Researcher: The target is a bacterial DUF2779 domain-containing protein, possibly just one domain of it: MTEKAAMKIPDNEKHVLSKSTFIRGLQCDKSLYLNRKQPRLRDATPPELRRIFDTGTEVGLRARDRFPGGVDAGPESPFNHQESLRRTKELIDQGVPVLYEAAFQHERVLSIMNILVNDGSGWRAYEVKSSTSVTDTYVMDASLQYHIINGSGLTLKDISIVYINNGYVRRGAIDPAELFTMESVHDMVLRNHDFVKNEIERMKGVHRKSAIPEIAIGEH

The starting design is a 68-residue minibinder: QRPRRFSFDELEDLLFFLIERLRKAGFSARQIRRFERRIQQRAERNNPQQTFDEIIDMYDDLMRRRRR

Co-folded model of the target and the binder:
């Protein structure tokens, strides 16, 4: 008997926390984490921020062309995480095989995955980046998301980073298969399991100590 | 048709950096709370792209008026 893929239902008595919201409760850790994860946002001027977000929007939409016919699980209101969690569960329970912006929660940390695909052999996750390479920071972020998604009750068979093919030569209309390179990071994510688990527990404990931790996020 | 490109993490991360800039520029906690509340109110009625545009416009307006 195949065990039903059971997503954890969010605790109605508890607040749903995103990665950023969870880390925000530990102010020093959040500043350090975000400065390493999002360096382009830290110092960008308003015009630069518009370009960064416009580029990310275009890249994200074009990446969906590699996995057409999906359903967007994102909520109408951008900060309504409960709607996103509920919608994701409903779509998975209905047997929808391709989801965009799927939300999962585990240990009060929210993860939002760009593309989630069940090809009949299991669930695969694809995190889309507007860069031209895979970095250690991207691998660590994928490791966190993998931990959250599996901990919520959805077993991932694979997780990949989708990024821009630096050697792409446009010959008319953009070809989605040629624009992106997909690279599985599943093996690296599995190696990071204990590190991610310990970092989450450490961040929960740091709140009571008030000392600024020596957290080396993204050093690997 | 509604693009849902922006992840909610990215909008929250943007707000974090802009609020830190407002603090460094000397805005009071009350002014920053007003900024946050207005963004939240507009996000309830706007899609993610409109919400992003409002965040940038409101931040830019606050910083521009400060320089006068």
């Amino acid at each position: 008997m195949t065990e039903k893929a059971a997503m954890k239902i969010p605790d109605n008595e508890k607040h749903v926390l995103s990665k950023s919201t969870f880390i925000r409760g530990l102010q020093c850790d959040k500043s350090l984490y975000l400065n390493r994860k999002q360096p382009r946002l830290r110092d960008a001027t308003p015009p630069e921020l518009r370009r960064i977000f416009d580029t990310g929007t275009e890249v994200g939409l074009r990446a969906r062309d590699r996995f057409p016919g999906g359903v967007d699980a994102g909520p109408e209101s951008p900060f309504n995480h409960q709607e996103s969690l509920r919608r994701t569960k409903e779509l998975i329970d209905q047997g929808v095989p391709v989801l965009y912006e799927a939300a999962f929660q585990h240990e009060r940390v929210l993860s939002i995955m760009n593309i989630l695909v069940n090809d009949g052999s299991g669930w695969r996750a694809y995190e889309v980046k507007s860069s031209t390479s895979v970095t250690d920071t991207y691998v660590m972020d994928a490791s966190l998301q993998y931990h959250i998604i599996n901990g919520s009750g959805l077993t991932l068979k694979d997780i990949s980073i989708v990024y821009i093919n630096n050697g792409y030569v446009r010959r008319g209309a953009i070809d989605p298969a040629e624009l992106f390179t997909m690279e599985s990071v599943h093996d690296m994510v599995l190696r990071n399991h204990d590190f991610v688990k310990n970092e989450i527990e450490r961040m929960k404990g740091v709140h009571r100590k008030s000392a600024i931790p020596e957290i080396a996020i993204g050093e690997h | 048709q509604r693009p849902r490109r922006f992840s909610f993490d990215e909008l929250e991360d943007l707000l974090f950096f802009l609020i830190e800039r407002l603090r460094k520029a000397g805005f009071s906690a009350r002014q920053i709370r007003r900024f946050e509340r207005r963004i939240q109110q507009r996000a309830e009625r706007n899609n993610p792209q409109q919400t992003f545009d409002e965040i940038i416009d409101m931040y830019d307006d606050l910083m521009r008026r400060r320089r006068r």

Where does it sit?

Modeller: Its first helix lies across target S18, S20, L34, L41, F53 and F79. The second reaches target S77 to F79, and the third meets target P46 to F53. All structures and binding changes here are computational predictions, not observations.

Researcher: Call the best design so far the template, with every substitution made in the binder. Is F6Y+D9N+E12D+E20D predicted to be good or bad for binding?

Modeller: Good, so this becomes the template. In the opening loop, Y6 keeps its contact with target F53 and adds a hydrogen bond to D54. In helix 1, N9 bonds to the target's I112 backbone, the shorter D12 bonds to target S20 as well as S18, and D20 grazes target L34. Better polar pairing may explain the gain, but the pose also shifts, and no substitution can take sole credit.

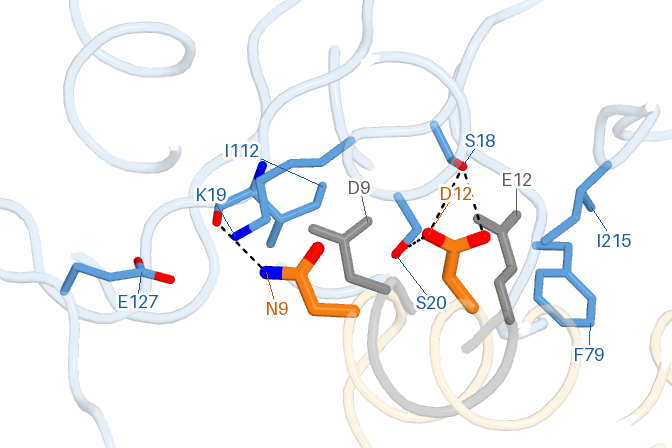
E12D and D9N near target S18, S20 and I112, with old side chains gray, new ones orange and target residues blue. The close-ups each come from a single predicted structure, whose polar contacts are dashed; the text counts only contacts that most of the models share.

Researcher: Does R4K+L15F+L18N+R23E disrupt the predicted association?

Modeller: Yes, severely; no reliable complex emerges. In the template, loop residue R4 forms a salt bridge with target D72 and bonds to the G74 and P75 backbone. In helix 1, L15 rests on target F79, L18 brushes L49, and R23 lies near the like-charged target R24. Lysine may not reproduce arginine's spread of hydrogen bonds, though any of these substitutions could be responsible.

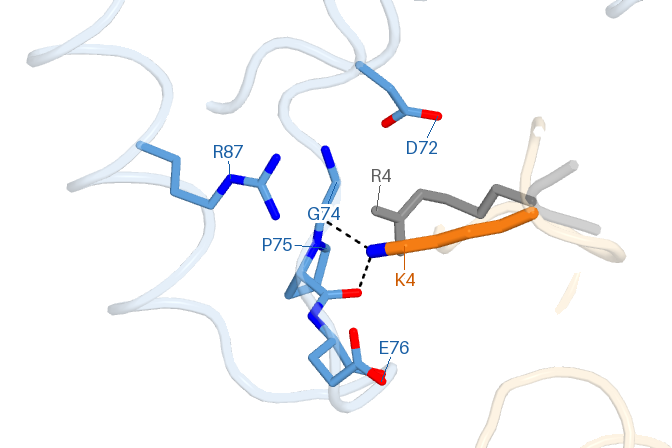
R4K beside target D72, G74 and P75.

Researcher: Would one anticipate weaker binding from D12W+E36V?

Modeller: Yes, weaker binding is anticipated. W12 trades hydrogen bonds with target S18 and S20 for contact with F79 and I215, while V36, in helix 2, also meets target I215. The pose shifts, and binder D13 loses a salt bridge to target K37. The added hydrophobic contact apparently fails to repay the polar losses.

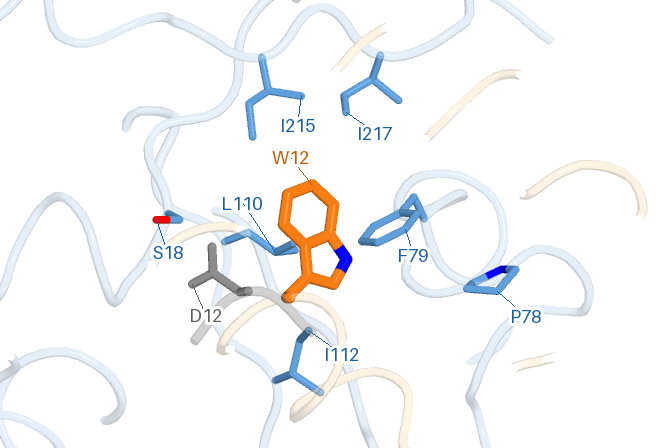
D12W among target S18, F79 and I215.

Researcher: Tell me whether D13M leaves predicted binding better or worse.

Modeller: Far worse, with no dependable placement of the binder. D13, in helix 1, hydrogen-bonds to target S20, pairs with K37 and lies against F53. Methionine could offer nonpolar contact but cannot replace the carboxylate, which probably helps anchor the helix.

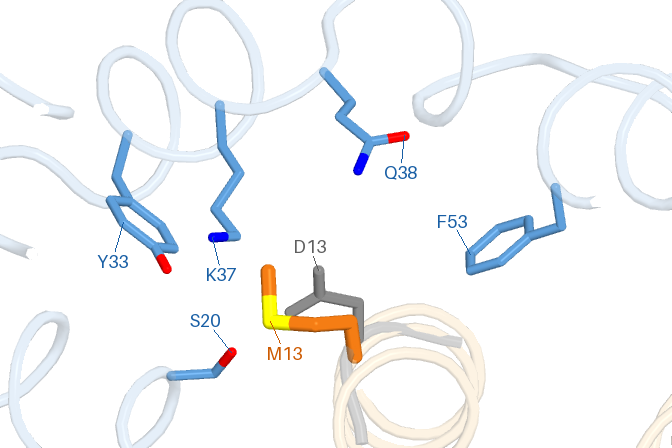
D13M overlaid on the template's pose, near target S20, K37 and F53.

Researcher: Which direction does predicted binding move with R4K+Y6E+F16L+E36I?

Modeller: Sharply downward, and the pose becomes uncertain. Besides altering R4 again, this removes the Y6 ring from target F53 and puts an acid near D54. In helix 1, F16 gives up a ring that touches target S20, R24, Y33 and L34, whereas E36 only skims target I215. The causes cannot be separated.

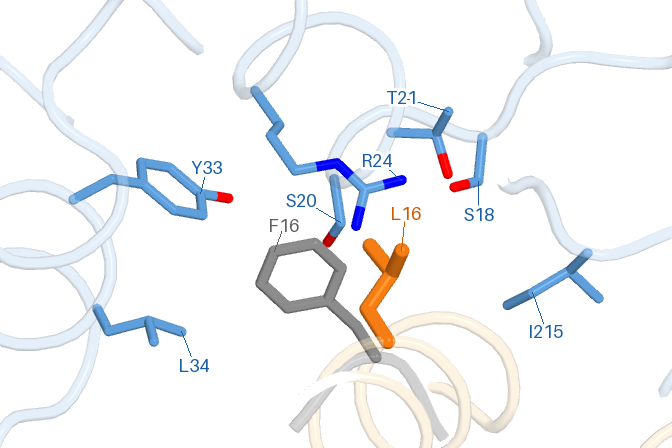
F16L overlaid on the template's pose, near target R24, Y33 and L34.

Researcher: Is the target expected to be bound less tightly after E10Q+D60E?

Modeller: No, more tightly, and both substitutions enter the template. Q10, in helix 1, keeps contact with target F53 and a hydrogen bond to T57, but its backbone partner switches from T57 to F53. An amide can donate to a backbone carbonyl, which a carboxylate cannot. In helix 3, the longer E60 settles against target P46, which D60 hardly reaches. Either could supply the gain.

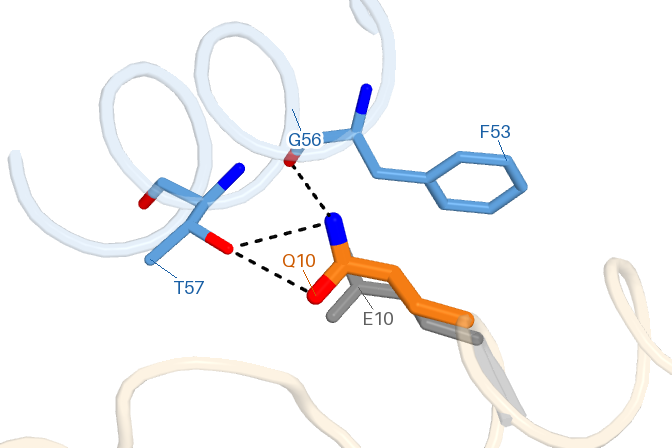
E10Q beside target F53, G56 and T57.

Researcher: Good or bad for modelled binding: S7Y?

Modeller: Very bad; the binder finds no convincing pose. S7, just before helix 1, makes only slight contact with target E101. I infer that a ring crowds this spot or disturbs the loop, so slight contact need not mean spare room.

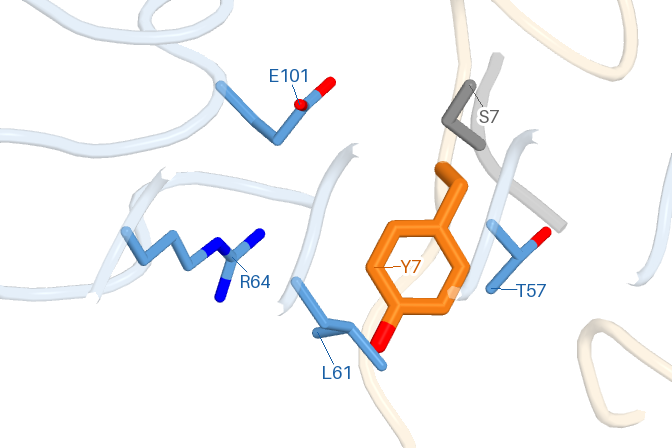
S7Y near target T57, R64 and E101.

Researcher: Does R33E+A43Y disrupt association in the model?

Modeller: Yes, strongly. Both lie in helix 2, where position 33 has no lasting target contact in either form. Y43 still meets target F79, but the backbone hydrogen bond from A43 to target S77 disappears, as does binder T51's contact with target P78. Bulk may push the helix off this loop, though the charge reversal could also matter.

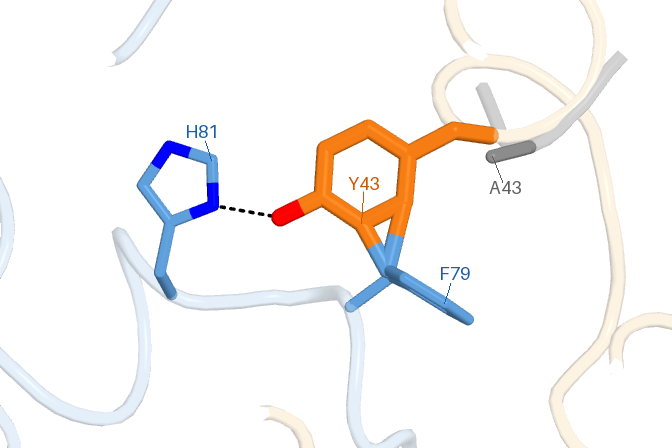
A43Y near target F79 and H81, with the earlier binder overlaid on the new pose.

Researcher: Would one anticipate the E36R variant to bind less well than the template?

Modeller: No, one would anticipate better binding, and R36 is carried forward. E36 has no persistent target contact in this template, and arginine merely grazes target I217, while binder N9 loses some contact with target I112. The contacts do not explain the gain.

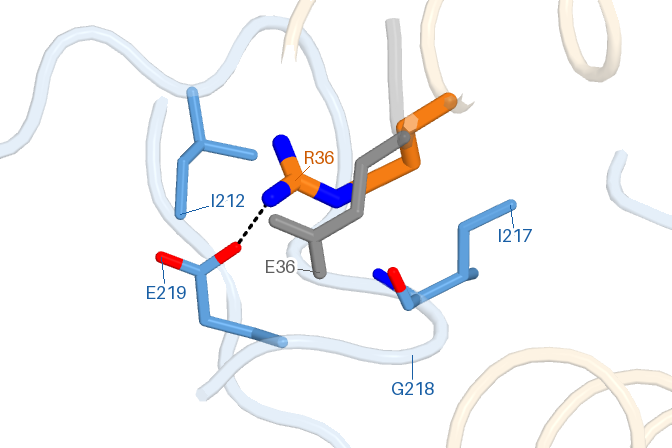
E36R near target I212, I217 and E219.

Researcher: Does L14R+K24L+I39L+A43K leave predicted binding better or worse?

Modeller: Much worse. R14, in helix 1, keeps leucine's contact with target F53 and adds hydrogen bonds to its backbone and to T57. However, the pose shifts and binder Y6 loses target F53 and D54. K43 also loses the bond to target S77, while positions 24 and 39 are marginal before and after. The new bonds seem to come at the cost of established ones.

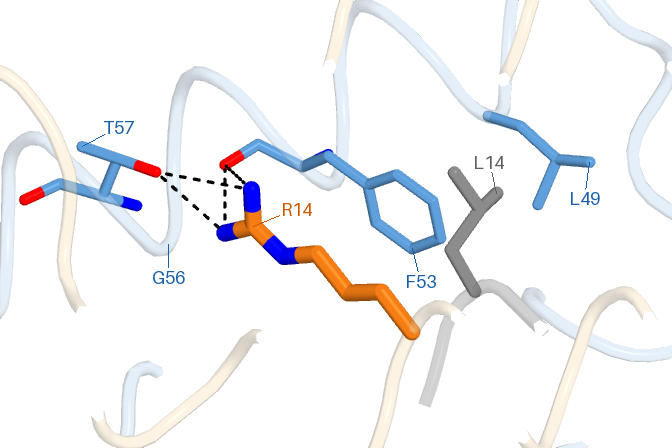
L14R near target L49, F53 and T57.

Researcher: Which way does computed binding move with D13E+T51A?

Modeller: Steeply downward. E13 keeps the charge but loses the hydrogen bond to target S20 and only brushes F53. In helix 3, A51 retains threonine's contact with target P78 but not F79. Side-chain length may matter at 13, although the smaller residue at 51 could share the blame.

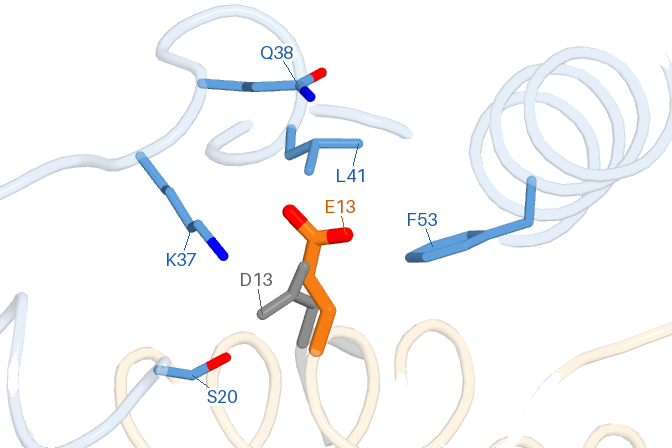
D13E near target S20, Q38 and F53.

Researcher: Will the target be bound less tightly after L18M+E60R, by the predictions?

Modeller: No, about equally tightly, so the template stays. M18 reaches target L49 more fully than leucine, R60 lies against target P46 as glutamate does, and binder T51 loses target P78. Unless opposing effects cancel, charge at 60 seems to matter little.

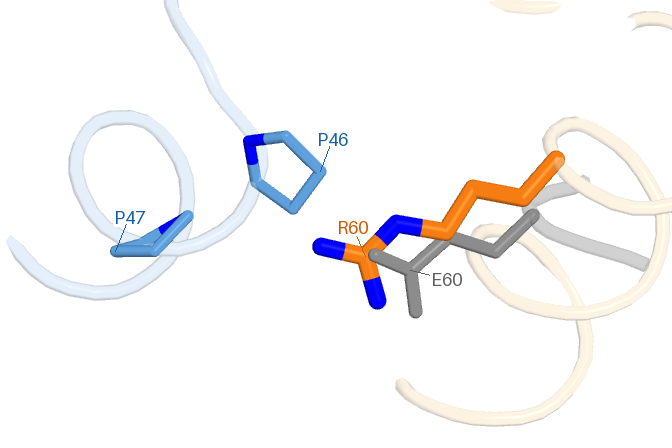
E60R beside target P46 and P47.

Researcher: Is Y6K+P48N expected to be good or bad for binding?

Modeller: Very bad, leaving no trustworthy complex. The template's Y6 engages target F53 and D54, and P48, at the start of helix 3, sits against target P78. Lysine could in principle pair with D54 but lacks a ring for F53. That is a plausible cause, though P48N is not excluded.

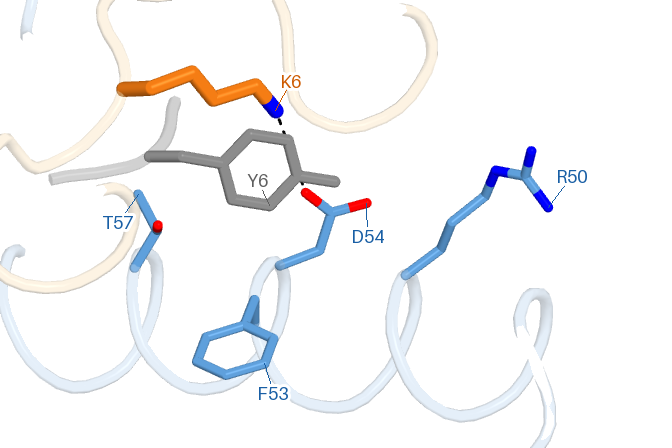
Y6K near target F53, D54 and T57.

Researcher: Does E60W disrupt the modelled association?

Modeller: Yes, it weakens it. Tryptophan meets target P46 just as glutamate does, and binder K24 even gains a hydrogen bond to target S31. The contacts give no clear reason, but the large ring finds no additional partner.

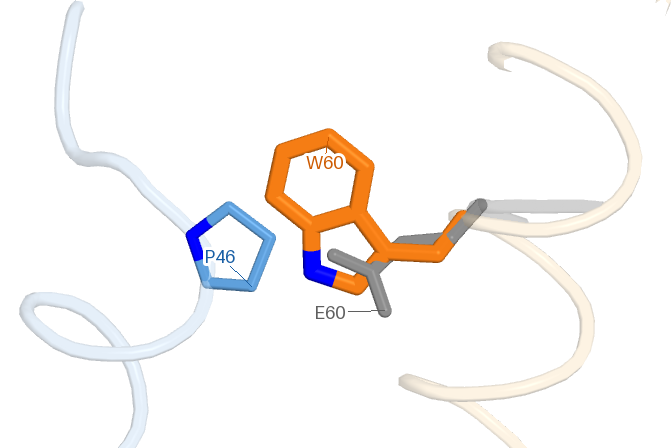
E60W beside target P46.

Researcher: Would one anticipate poorer binding with Y6N+D20I+R36Q+A43P?

Modeller: Yes, far poorer, without a credible pose. This removes the Y6 ring, reverses the character of D20 beside target L34, and drops the favored R36. Proline may also distort helix 2 where A43 bonds to target S77. Any of these could contribute.

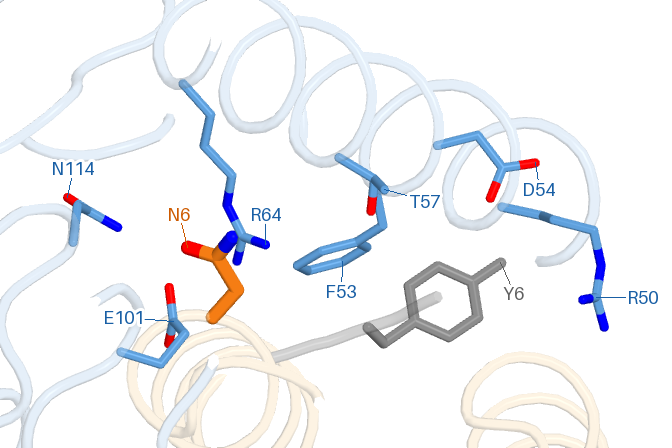
Y6N overlaid on the template's pose, near target F53, D54 and T57.

Researcher: Tell me whether R21W+K24M makes predicted binding better or worse.

Modeller: Far worse. R21, in helix 1, hydrogen-bonds to the target backbone at L41 and A44. Tryptophan instead lies against target L41, R42 and L49, and M24 loses lysine's faint contact with target S31. Helix 3 gains contacts, including a salt bridge from binder D57 to target R50, yet these apparently cannot replace the backbone bonds.

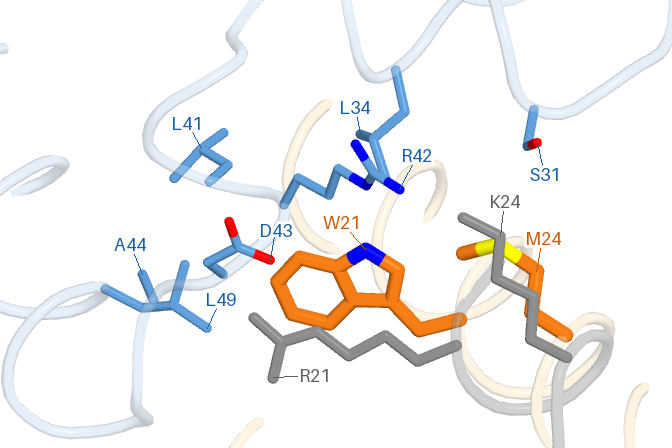
R21W and K24M near target S31, L41, R42 and A44.

Researcher: Which direction does modelled binding take with F17I+P48S?

Modeller: Upward, making this the template. I17, in helix 1, keeps contact with target L41 but gives up L34, and S48 only skims target P78, where proline sits closely. Binder F16 also loses target S20. Smaller side chains may ease the fit, but the contacts show only losses and do not account for the improvement.

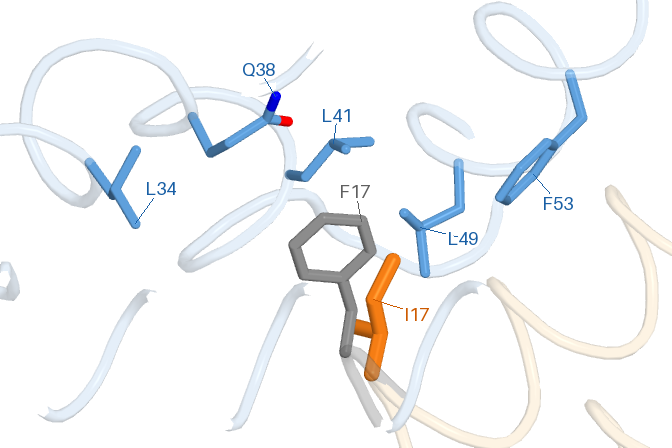
F17I among target L34, L41 and L49.

Researcher: Is the target expected to be held less tightly after R5K+R21Q?

Modeller: No, about equally tightly, and neither is kept. In the opening loop, K5 preserves the salt bridge to target D54 and the backbone bond to T57. Q21 still bonds to the target backbone at R42 and A44, though not L41. Binder L14, I17 and L18 gain contact with target L49, while D12 loses its bond to target S20. Position 21 seems to need hydrogen-bond donors more than charge.

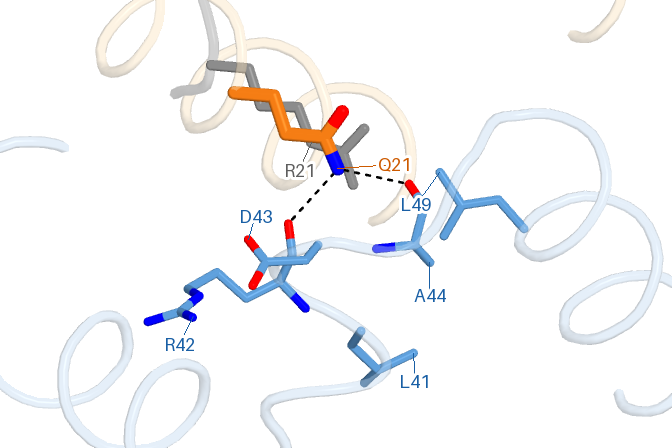
R21Q near target L41, R42 and A44.

Researcher: Which design comes out best overall?

Modeller: The one carrying F6Y+D9N+E10Q+E12D+F17I+E20D+E36R+P48S+D60E. Its modelled interface is confident, and it is predicted to bind far better than the start: QRPRRYSFNQLDDLLFILIDRLRKAGFSARQIRRFRRRIQQRAERNNSQQTFDEIIDMYEDLMRRRRR

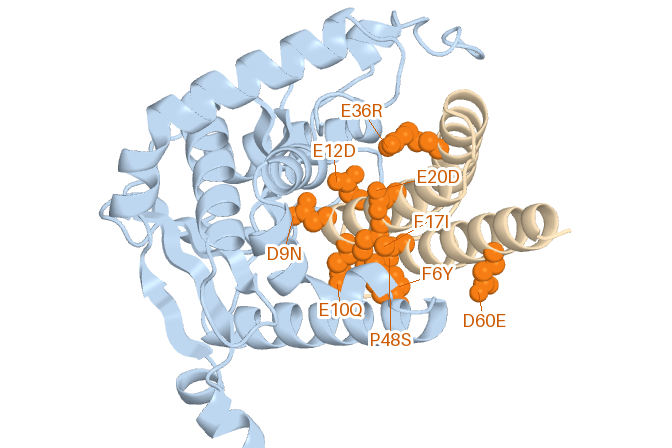
The whole final complex, with the target pale blue, the binder pale orange and side chains that differ from the start as orange spheres.

Researcher: What does this target want from a binder?

Modeller: The predictions favor a hydrophobic core with closely fitted polar contacts around it. Binder Y6, Q10, L14 and F52 gather around target F53, while F8, L11, A43 and T51 cover target F79 and its neighbors. Binder F16 meets target R24, and I17 meets L41.

The favored polar residues are short acids at 12 and 13 for target S18 and S20, amides at 9 and 10 for the target backbone, and arginine or glutamine at 21 for the backbone around target R42. Binder R4, R5 or K5, and D53 pair with target D72, D54 and R50 respectively. Arginine is also favored at 36, for unclear reasons.

The clearest things to avoid, each tried alone, are tyrosine at 7, methionine at 13 and tryptophan at 60. Steps with several substitutions also caution against losing R4 or the ring at 6, enlarging A43, and replacing hydrogen bonds at 12 or 21 with hydrophobic bulk.